The target is a bacterial single-stranded DNA-binding protein.

Target sequence: MLNKVIIMGRITADPELKKTASDKELTSFSVAVDQPPRNGEKKADFFRCTAWGNTAGFISKYFKKGAMILLEGSMHNDDYTDDKGVKHDGMTMTVTSASFTGERKEDASSEV

Starting antibody Fv, numbered sequentially along each chain: VH: EVQLQQSGAELVRAGSSVKMSCKASGYISILSAFNWVKQRPGQGLEWIGYIFPVIDKIKYNEKFKGKTTLTVDKSSSTAYMQLRSLTSEDSAVYFCARYEPGEGPMALDYWGQGTTLTVSS VL: DIQMTQTTSSLSASLGDRVTISCRASQDIRSFLNWYQQKPDGTVSLLIYYASDLHSGVPSRFSGSGSGTDYSLTISNLEQEDIATYFCQQSYGSTSTFGGGTKLEIK

Folding the sequences together gives this model.
Amino acid sequence: MLNKVIIMGRITADPELKKTASDKELTSFSVAVDQPPRNGEKKADFFRCTAWGNTAGFISKYFKKGAMILLEGSMHNDDYTDDKGVKHDGMTMTVTSASFTGERKEDASSEV
Amino acid sequence: EVQLQQSGAELVRAGSSVKMSCKASGYISILSAFNWVKQRPGQGLEWIGYIFPVIDKIKYNEKFKGKTTLTVDKSSSTAYMQLRSLTSEDSAVYFCARYEPGEGPMALDYWGQGTTLTVSS
Amino acid sequence: DIQMTQTTSSLSASLGDRVTISCRASQDIRSFLNWYQQKPDGTVSLLIYYASDLHSGVPSRFSGSGSGTDYSLTISNLEQEDIATYFCQQSYGSTSTFGGGTKLEIK
């Protein structure tokens, strides 16, 4: 069986490093991945991501809202039923590796 | 242990082309990038460009567009750089260097030994 | 392109000295700055990334500091093996650029 996901996109909010009750480090964040333009229209897919341990520390230290990030990991169901009995379908990427890409879209002032 | 083994020294005539290689051995993340750097005799370092094999992304320093072509053979973890229309200005040592995930922004954590190119007229 | 300036091209120091090598960027690079060592035989190694983070295996006598446009590499307790040329590199802009290098010699 194979479950491998690779995405490159922009972080939608600053990742925060958090600890679980068992003292394990994690960070959760979303990544916006632009779709190819259709008829001049721009859309994006949004991926919920979670990283653990050293990977969580790396992401939270070096990446902020709007930063381009390259991620490797696996995709998992993240369904739950809330306190009102309503079911929520979801998918979360578990990140095993994160990388800079060397490109900065927010760096428009250094274009020349 | 990670190593970047570059191809041997080249002596070529002006106007010709050359293709040099950089083979990575040891553990290499699929998110790694190969970078190329030029150093003319007695000069500093000049970034040429990179290739991210997994996302098929290539970026060139504008000074080297048209002069260089970067490629990679993913199955052998070998990056290649071709230089065309060689002149004496292309005589230099050319390094390949690795950017590895988990390192700081475009930090080049391992460097090959360099390939010396001498262009004769 | 972002220009990186190492105004000192060469310096001499004695064993055991504390040496500081400066690097200035033409604009704010937000600590996206790396330091490299090139030994006389041509071998290049990463020392410092993100202005101040020590690369694995690098001796603790090396340290980096600075922010904005002004950065420095400090070598405390200089040793014979530290004879090298030191380069800064910015990775903030779309085109990465290096400083001109600072050659360190032991008296």

Every structure and change in binding described here is computed, not measured.

## Variant 1: Heavy-chain positions 101 and 106

Should H:P101Y with H:M106T be considered a gain-of-binding variant? No, it is predicted to lose binding. In the heavy chain's CDR-H3 loop, H:Pro101 rests against target Ser99 and H:Met106 against target Gly102. Removing proline may loosen the loop, and threonine has less reach than methionine, but the variant cannot be placed reliably on the target. The starting design remains the running best.

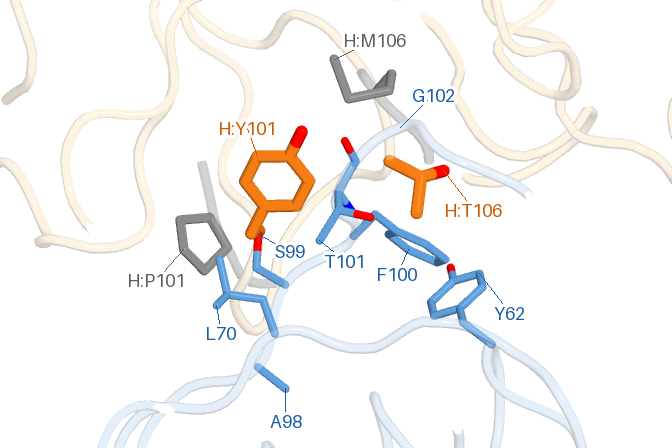
H:P101Y and H:M106T are overlaid on the earlier pose, with old side chains gray, new ones orange and target residues, including Ser99 and Gly102, blue. In every panel, a dashed line is a polar contact in that particular model; only those that persist from model to model count as bonds in the text.

## Variant 2: Phenylalanines to leucines

Does H:F52L with the light-chain substitution L:F32L confer improved recognition of the target? No, predicted recognition worsens. H:Phe52 in CDR-H2 covers target Leu70 and Thr101, while L:Phe32 in CDR-L1 lies against target Arg104. Leucine is still hydrophobic but lacks a broad, flat face. That may be the cost, though there is no dependable structure to check.

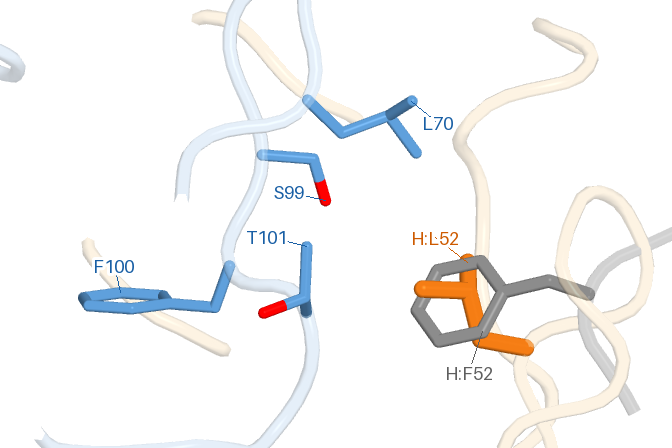
H:F52L is shown beside target Leu70 and Thr101.

## Variant 3: Beside the target's aromatic rings

Do H:P105F and L:Y50S make this binder stickier? No, it is modelled as less sticky. H:Pro105 originally meets target Phe100, and L:Tyr50 in CDR-L2 meets target Tyr62. The new arrangement is uncertain, but phenylalanine could crowd the first site, while serine is probably too small to cover the second.

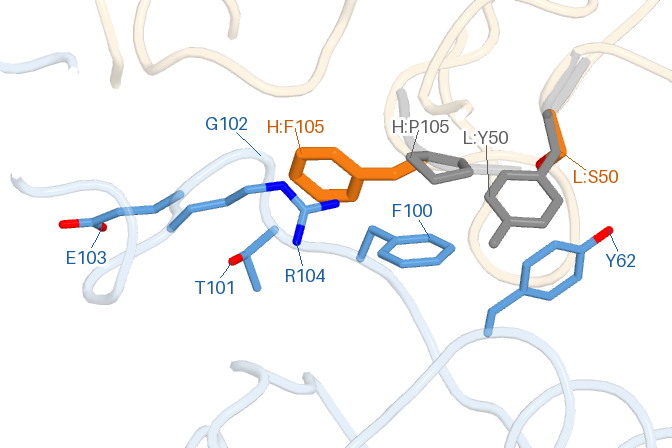
H:P105F and L:Y50S are overlaid on the earlier pose near target Tyr62 and Phe100.

## Variant 4: A ring and a charge reversal

Do H:I30Y and H:K57D strengthen or weaken the complex? They are predicted to weaken it. H:Ile30 in CDR-H1 touches target Glu72, and H:Lys57 in CDR-H2 forms a salt bridge with target Glu103. Aspartate could repel that glutamate, and tyrosine may be too bulky. No trustworthy pose emerges, and neither substitution can be blamed alone.

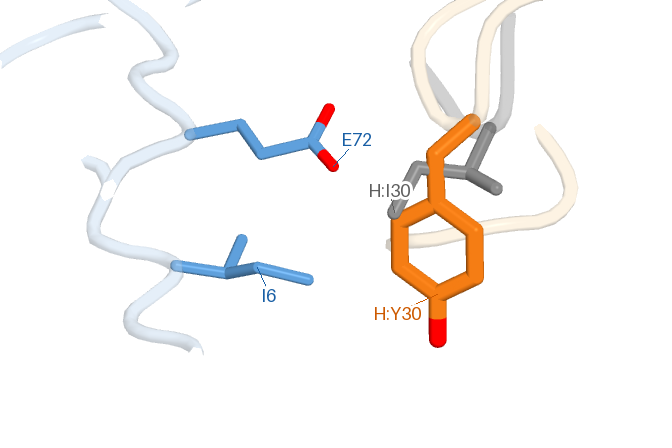
H:I30Y is shown with target Ile6 and Glu72.

## Variant 5: Heavy-chain positions 31 and 103

Is H:L31T with H:E103Y a gain-of-binding variant? No, computed binding falls. H:Leu31 nestles among target Leu70, Glu72, Ser97 and Ser99, whereas H:Glu103 only grazes target Phe58 and Phe100. A smaller, more polar threonine may fill the leucine's site poorly, although the new contacts are unresolved.

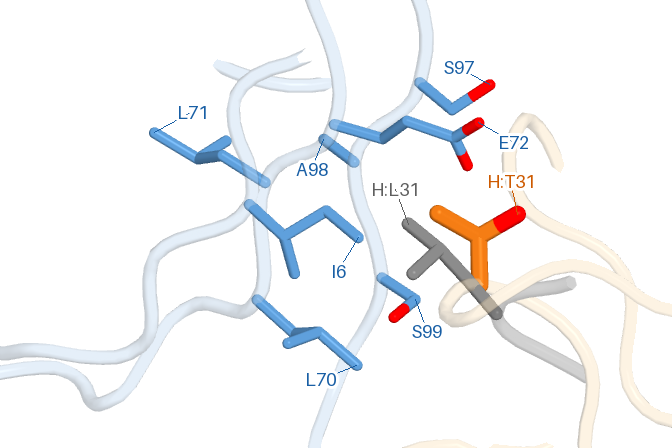
H:L31T is shown among target Leu70, Glu72, Ser97 and Ser99.

## Variant 6: A lysine and a valine

Do H:P101K and L:F32V improve recognition of the target? No, recognition is expected to worsen. The proline beside target Ser99 becomes flexible and charged, and the ring against target Arg104 becomes a short branched group. Either could loosen the fit, but the modelled complex is too uncertain to say.

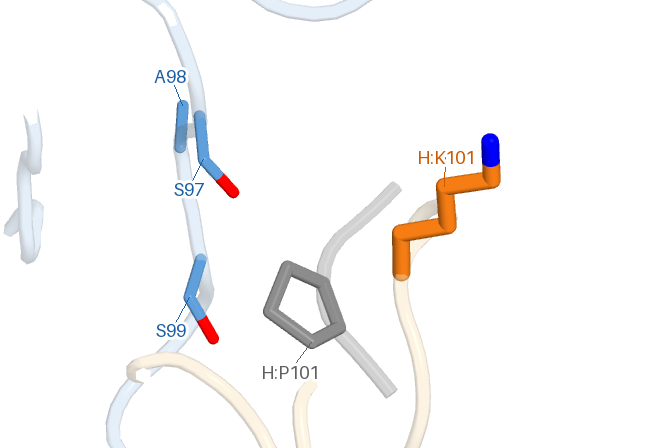
H:P101K is overlaid on the earlier pose beside target Ser97, Ala98 and Ser99.

## Variant 7: Heavy-chain tyrosines

Do H:Y50K and H:Y99W make the antibody stickier? No, the prediction is less sticky. H:Tyr50 hydrogen-bonds to the backbone of target Thr101. H:Tyr99, in CDR-H3, hydrogen-bonds to target Ser99 and the backbone of target Phe100. Lysine and tryptophan can donate hydrogen bonds too, but presumably not from the same place as a tyrosine hydroxyl. Where they settle is unclear.

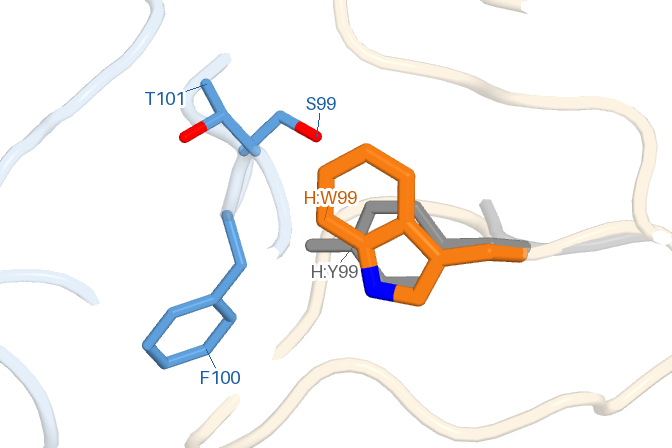
H:Y99W is overlaid on the earlier pose near target Ser99, Phe100 and Thr101.

## Variant 8: Bulk and flexibility in CDR-H3

Do H:E103W and H:P105G strengthen or weaken the complex? They weaken it, according to the prediction. Tryptophan adds bulk where H:Glu103 skims target Phe58 and Phe100. Glycine removes the proline ring that leans on target Phe100 and frees the backbone. A floppier loop is a plausible cause, with no reliable structure to confirm it.

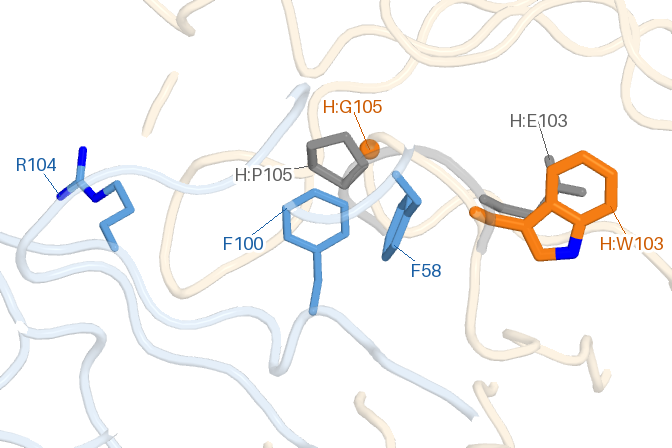
H:E103W and H:P105G are shown with target Phe58, Phe100 and Arg104.

## Variant 9: Light-chain positions 32 and 53

Should L:F32Y with L:D53N count as a gain-of-binding variant? No, it loses predicted binding. L:Asp53 forms a salt bridge with target Lys61 and a hydrogen bond with target Tyr62, and neutral asparagine cannot keep the charge pairing. Tyrosine adds a hydroxyl to the ring beside target Arg104. The variant's placement is doubtful, so the cause stays open. The starting design is still the running best.

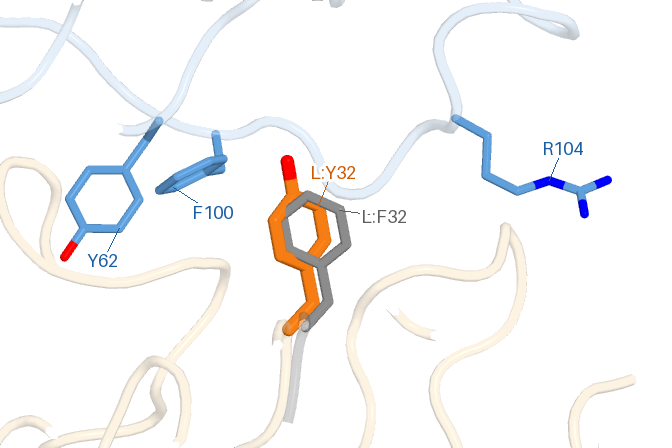
L:F32Y is shown near target Tyr62, Phe100 and Arg104.

## Variant 10: Threonine in CDR-H1

Does H:I30T confer improved recognition of the target? Yes, predicted recognition improves. Isoleucine offers only hydrocarbon to target Glu72. Threonine, also branched close to the backbone, keeps that contact and adds a hydrogen bond, which probably suits the carboxylate better. Next door, H:Leu31 picks up contact with target Leu71. This variant becomes the running best.

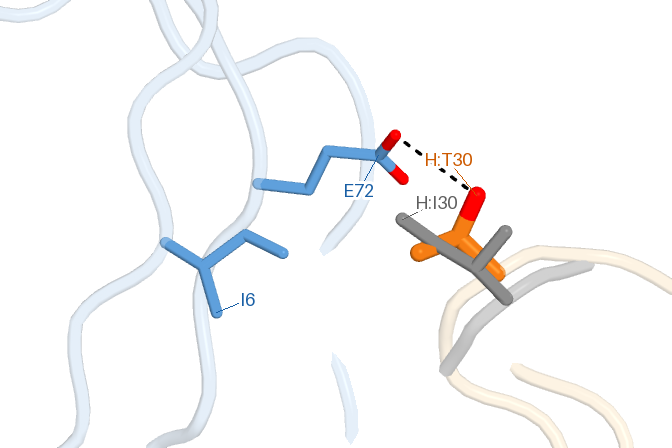
H:I30T is shown with target Ile6 and Glu72.

## Variant 11: Neighbours in CDR-H3

Do H:E103K and H:G104S make this binder stickier? Yes, it is predicted to be stickier. The old residues only brush the target's aromatic patch of Phe58, Tyr62 and Phe100, and so do the new ones, so direct contacts do not explain the gain.

Elsewhere, H:Val54 reaches target Ile6, and H:Gly102 recovers a backbone hydrogen bond to target Ala98 seen in the starting design. H:Tyr99 stops pressing against target Phe100, and L:Asp53 loses its hydrogen bond to target Tyr62. Both substitutions join H:I30T in the running best.

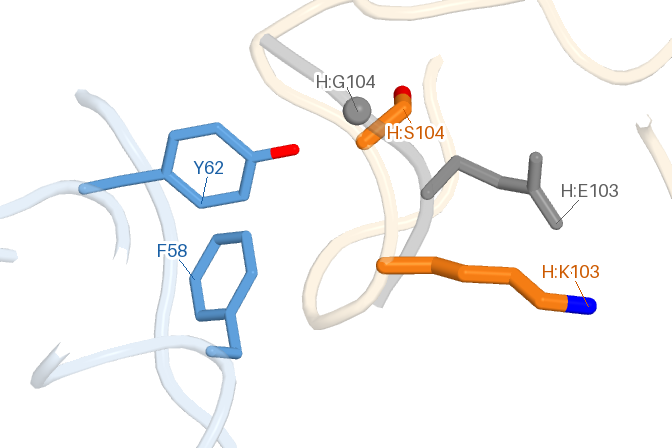
H:E103K and H:G104S are shown near target Phe58 and Tyr62.

## Variant 12: A tyrosine in each chain

Do H:Y99W and L:Y92F strengthen or weaken the complex? They greatly weaken the modelled complex. Tryptophan touches target Gly102 but lacks H:Tyr99's hydrogen bonds to target Ser99 and Phe100. In CDR-L3, L:Phe92 stays against target Arg104 while losing contact with target Glu106 and a backbone hydrogen bond to target Lys105.

The hydrogen bond from H:Thr30 to target Glu72 also disappears, as does H:Met106's contact with target Phe100. Lost polar contacts may explain the drop, but this pair cannot show which substitution matters more.

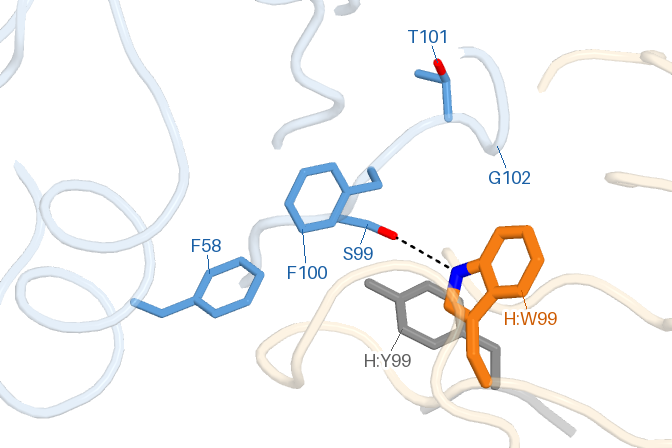
H:Y99W is shown with target Ser99, Phe100 and Gly102.

## Variant 13: Methionine in CDR-H3

Should H:Y99M be considered a gain-of-binding variant? No, predicted binding falls sharply. Methionine scarcely reaches target Phe100 and replaces none of the tyrosine's hydrogen bonds. As a lone substitution, it shows that this position matters. With tryptophan also appearing only in poorer variants, the likely requirement is a hydroxyl held in place by a rigid ring.

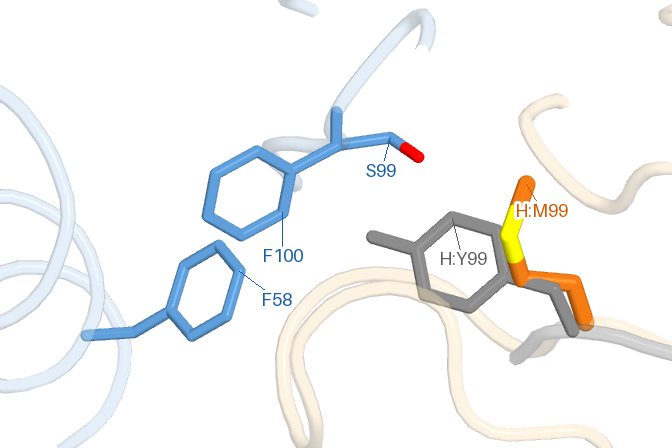
H:Y99M is shown with target Phe58, Ser99 and Phe100.

## Variant 14: Neighbours in CDR-L3

Do L:Y92F and L:G93Y improve recognition of the target? No, computed recognition worsens. L:Tyr92 lies against target Arg104 and Glu106 and bonds backbone to backbone with target Lys105, whereas phenylalanine keeps only a glancing contact with the arginine. L:Tyr93 now leans on that arginine, where glycine had no steady partner, and L:Phe32 gains contact with target Phe100. The new packing apparently does not repay what is lost.

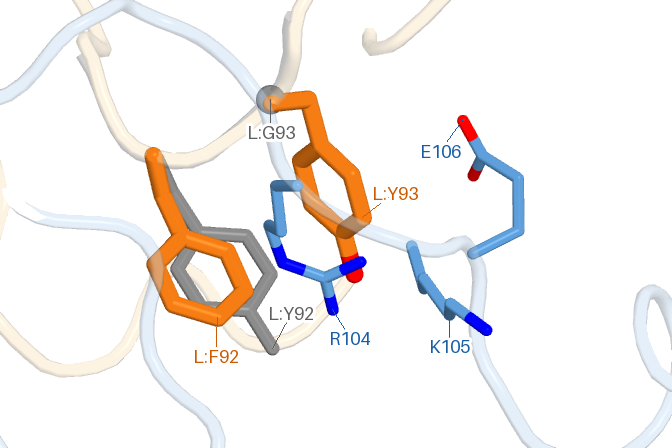
L:Y92F and L:G93Y are shown beside target Arg104, Lys105 and Glu106.

## Variant 15: Basic side chains

Do H:K57R and L:S31K make the antibody stickier? Yes, it is modelled as stickier. In the running best, H:Lys57 hydrogen-bonds to the backbone of target Thr101, and arginine does the same. Neither L:Ser31 nor its replacement contacts the target consistently.

H:Leu31 gains a backbone hydrogen bond to target Ser99, while H:Tyr50 loses its bond to target Thr101 and H:Pro101 parts from target Ser99. These exchanges give no clear explanation, though extra positive charge might complement the target's acidic loop residues. The pair is carried into the running best.

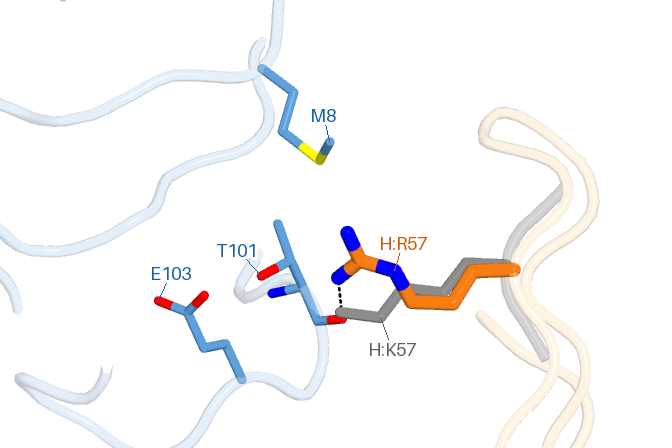
H:K57R is shown with target Met8, Thr101 and Glu103.

## Variant 16: The CDR-L3 pair in a new setting

On this updated design, do L:Y92F and L:G93Y strengthen or weaken the complex? They are predicted to weaken it severely. L:Tyr92 here touches target Arg104 and Lys105. Phenylalanine keeps the arginine, adding a hydrogen bond through its own backbone, but loses the lysine. L:Tyr93 meets target Asp107, where glycine only skimmed target Gly102 and Arg104.

H:Arg57 gains a salt bridge to target Glu103, and H:Tyr50 and H:Pro101 recover their contacts, while H:Leu31 loses its bond to target Ser99. The contacts do not account for so large a drop.

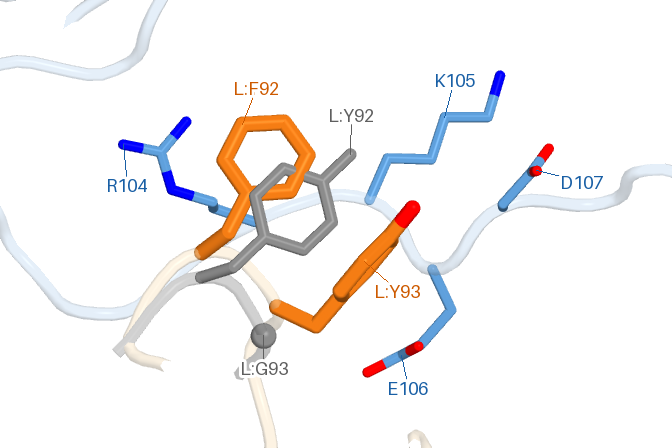
L:Y92F and L:G93Y are shown with target Arg104 through Asp107.

## Variant 17: Light-chain position 92 alone

Is L:Y92F by itself a gain-of-binding variant? No, predicted binding is about the same. Phenylalanine retains the contacts with target Arg104 and Lys105, adds target Glu106 and makes a backbone hydrogen bond with the lysine. The hydroxyl therefore seems dispensable. This points to L:G93Y as the liability in the previous pair, perhaps because the loop needs glycine's small size or flexibility. The running best is unchanged.

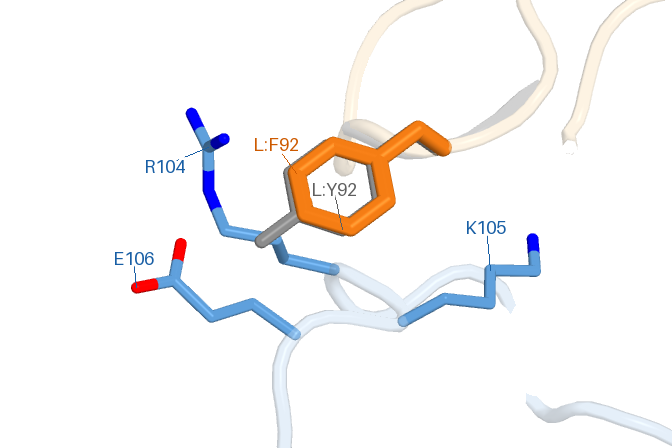
L:Y92F is shown beside target Arg104, Lys105 and Glu106.

## What this target wants

The best design overall carries H:I30T, H:K57R, H:E103K, H:G104S and L:S31K. It is predicted to bind far better than the start, with moderate confidence in the modelled interface.

Final sequence: VH: EVQLQQSGAELVRAGSSVKMSCKASGYISTLSAFNWVKQRPGQGLEWIGYIFPVIDRIKYNEKFKGKTTLTVDKSSSTAYMQLRSLTSEDSAVYFCARYEPGKSPMALDYWGQGTTLTVSS VL: DIQMTQTTSSLSASLGDRVTISCRASQDIRKFLNWYQQKPDGTVSLLIYYASDLHSGVPSRFSGSGSGTDYSLTISNLEQEDIATYFCQQSYGSTSTFGGGTKLEIK

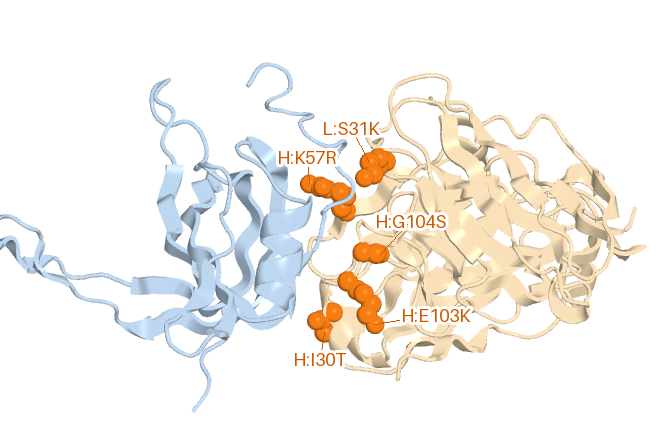
The final complex is shown with the target pale blue, the binder pale orange and side chains that differ from the start as orange spheres.

The predictions favor hydrophobic cover beside well-placed hydrogen bonds. H:Leu31, H:Phe52, H:Val54 and H:Ile55 cover the target's strand surface around Ile6, Met8 and Leu70. H:Gly102, H:Tyr99 and H:Arg57 hydrogen-bond to target Ala98, Ser99 and Thr101, respectively, and H:Tyr99 is the clearest residue to keep. Near target Glu72, the small, polar H:Thr30 is preferred to isoleucine, although its hydrogen bond is not among the final model's contacts.

Around this core, H:Pro105 and H:Met106 meet target Phe100, L:Tyr50 meets target Tyr62, and L:Phe32 meets target Lys105. Either L:Tyr92 or L:Phe92 can supply a ring against target Arg104 and Lys105. Opposite charges pair L:Asp53 with target Lys61 and L:Arg30 with target Glu106. H:E103K with H:G104S, and H:K57R with L:S31K, are supported only as pairs.

The predictions argue against replacing H:Tyr99 or putting a bulky ring in place of L:Gly93. More tentatively, since the evidence comes from paired substitutions, they also discourage shrinking the hydrophobic contact residues, removing the CDR-H3 prolines, and neutralizing or reversing a charge that faces its opposite on the target.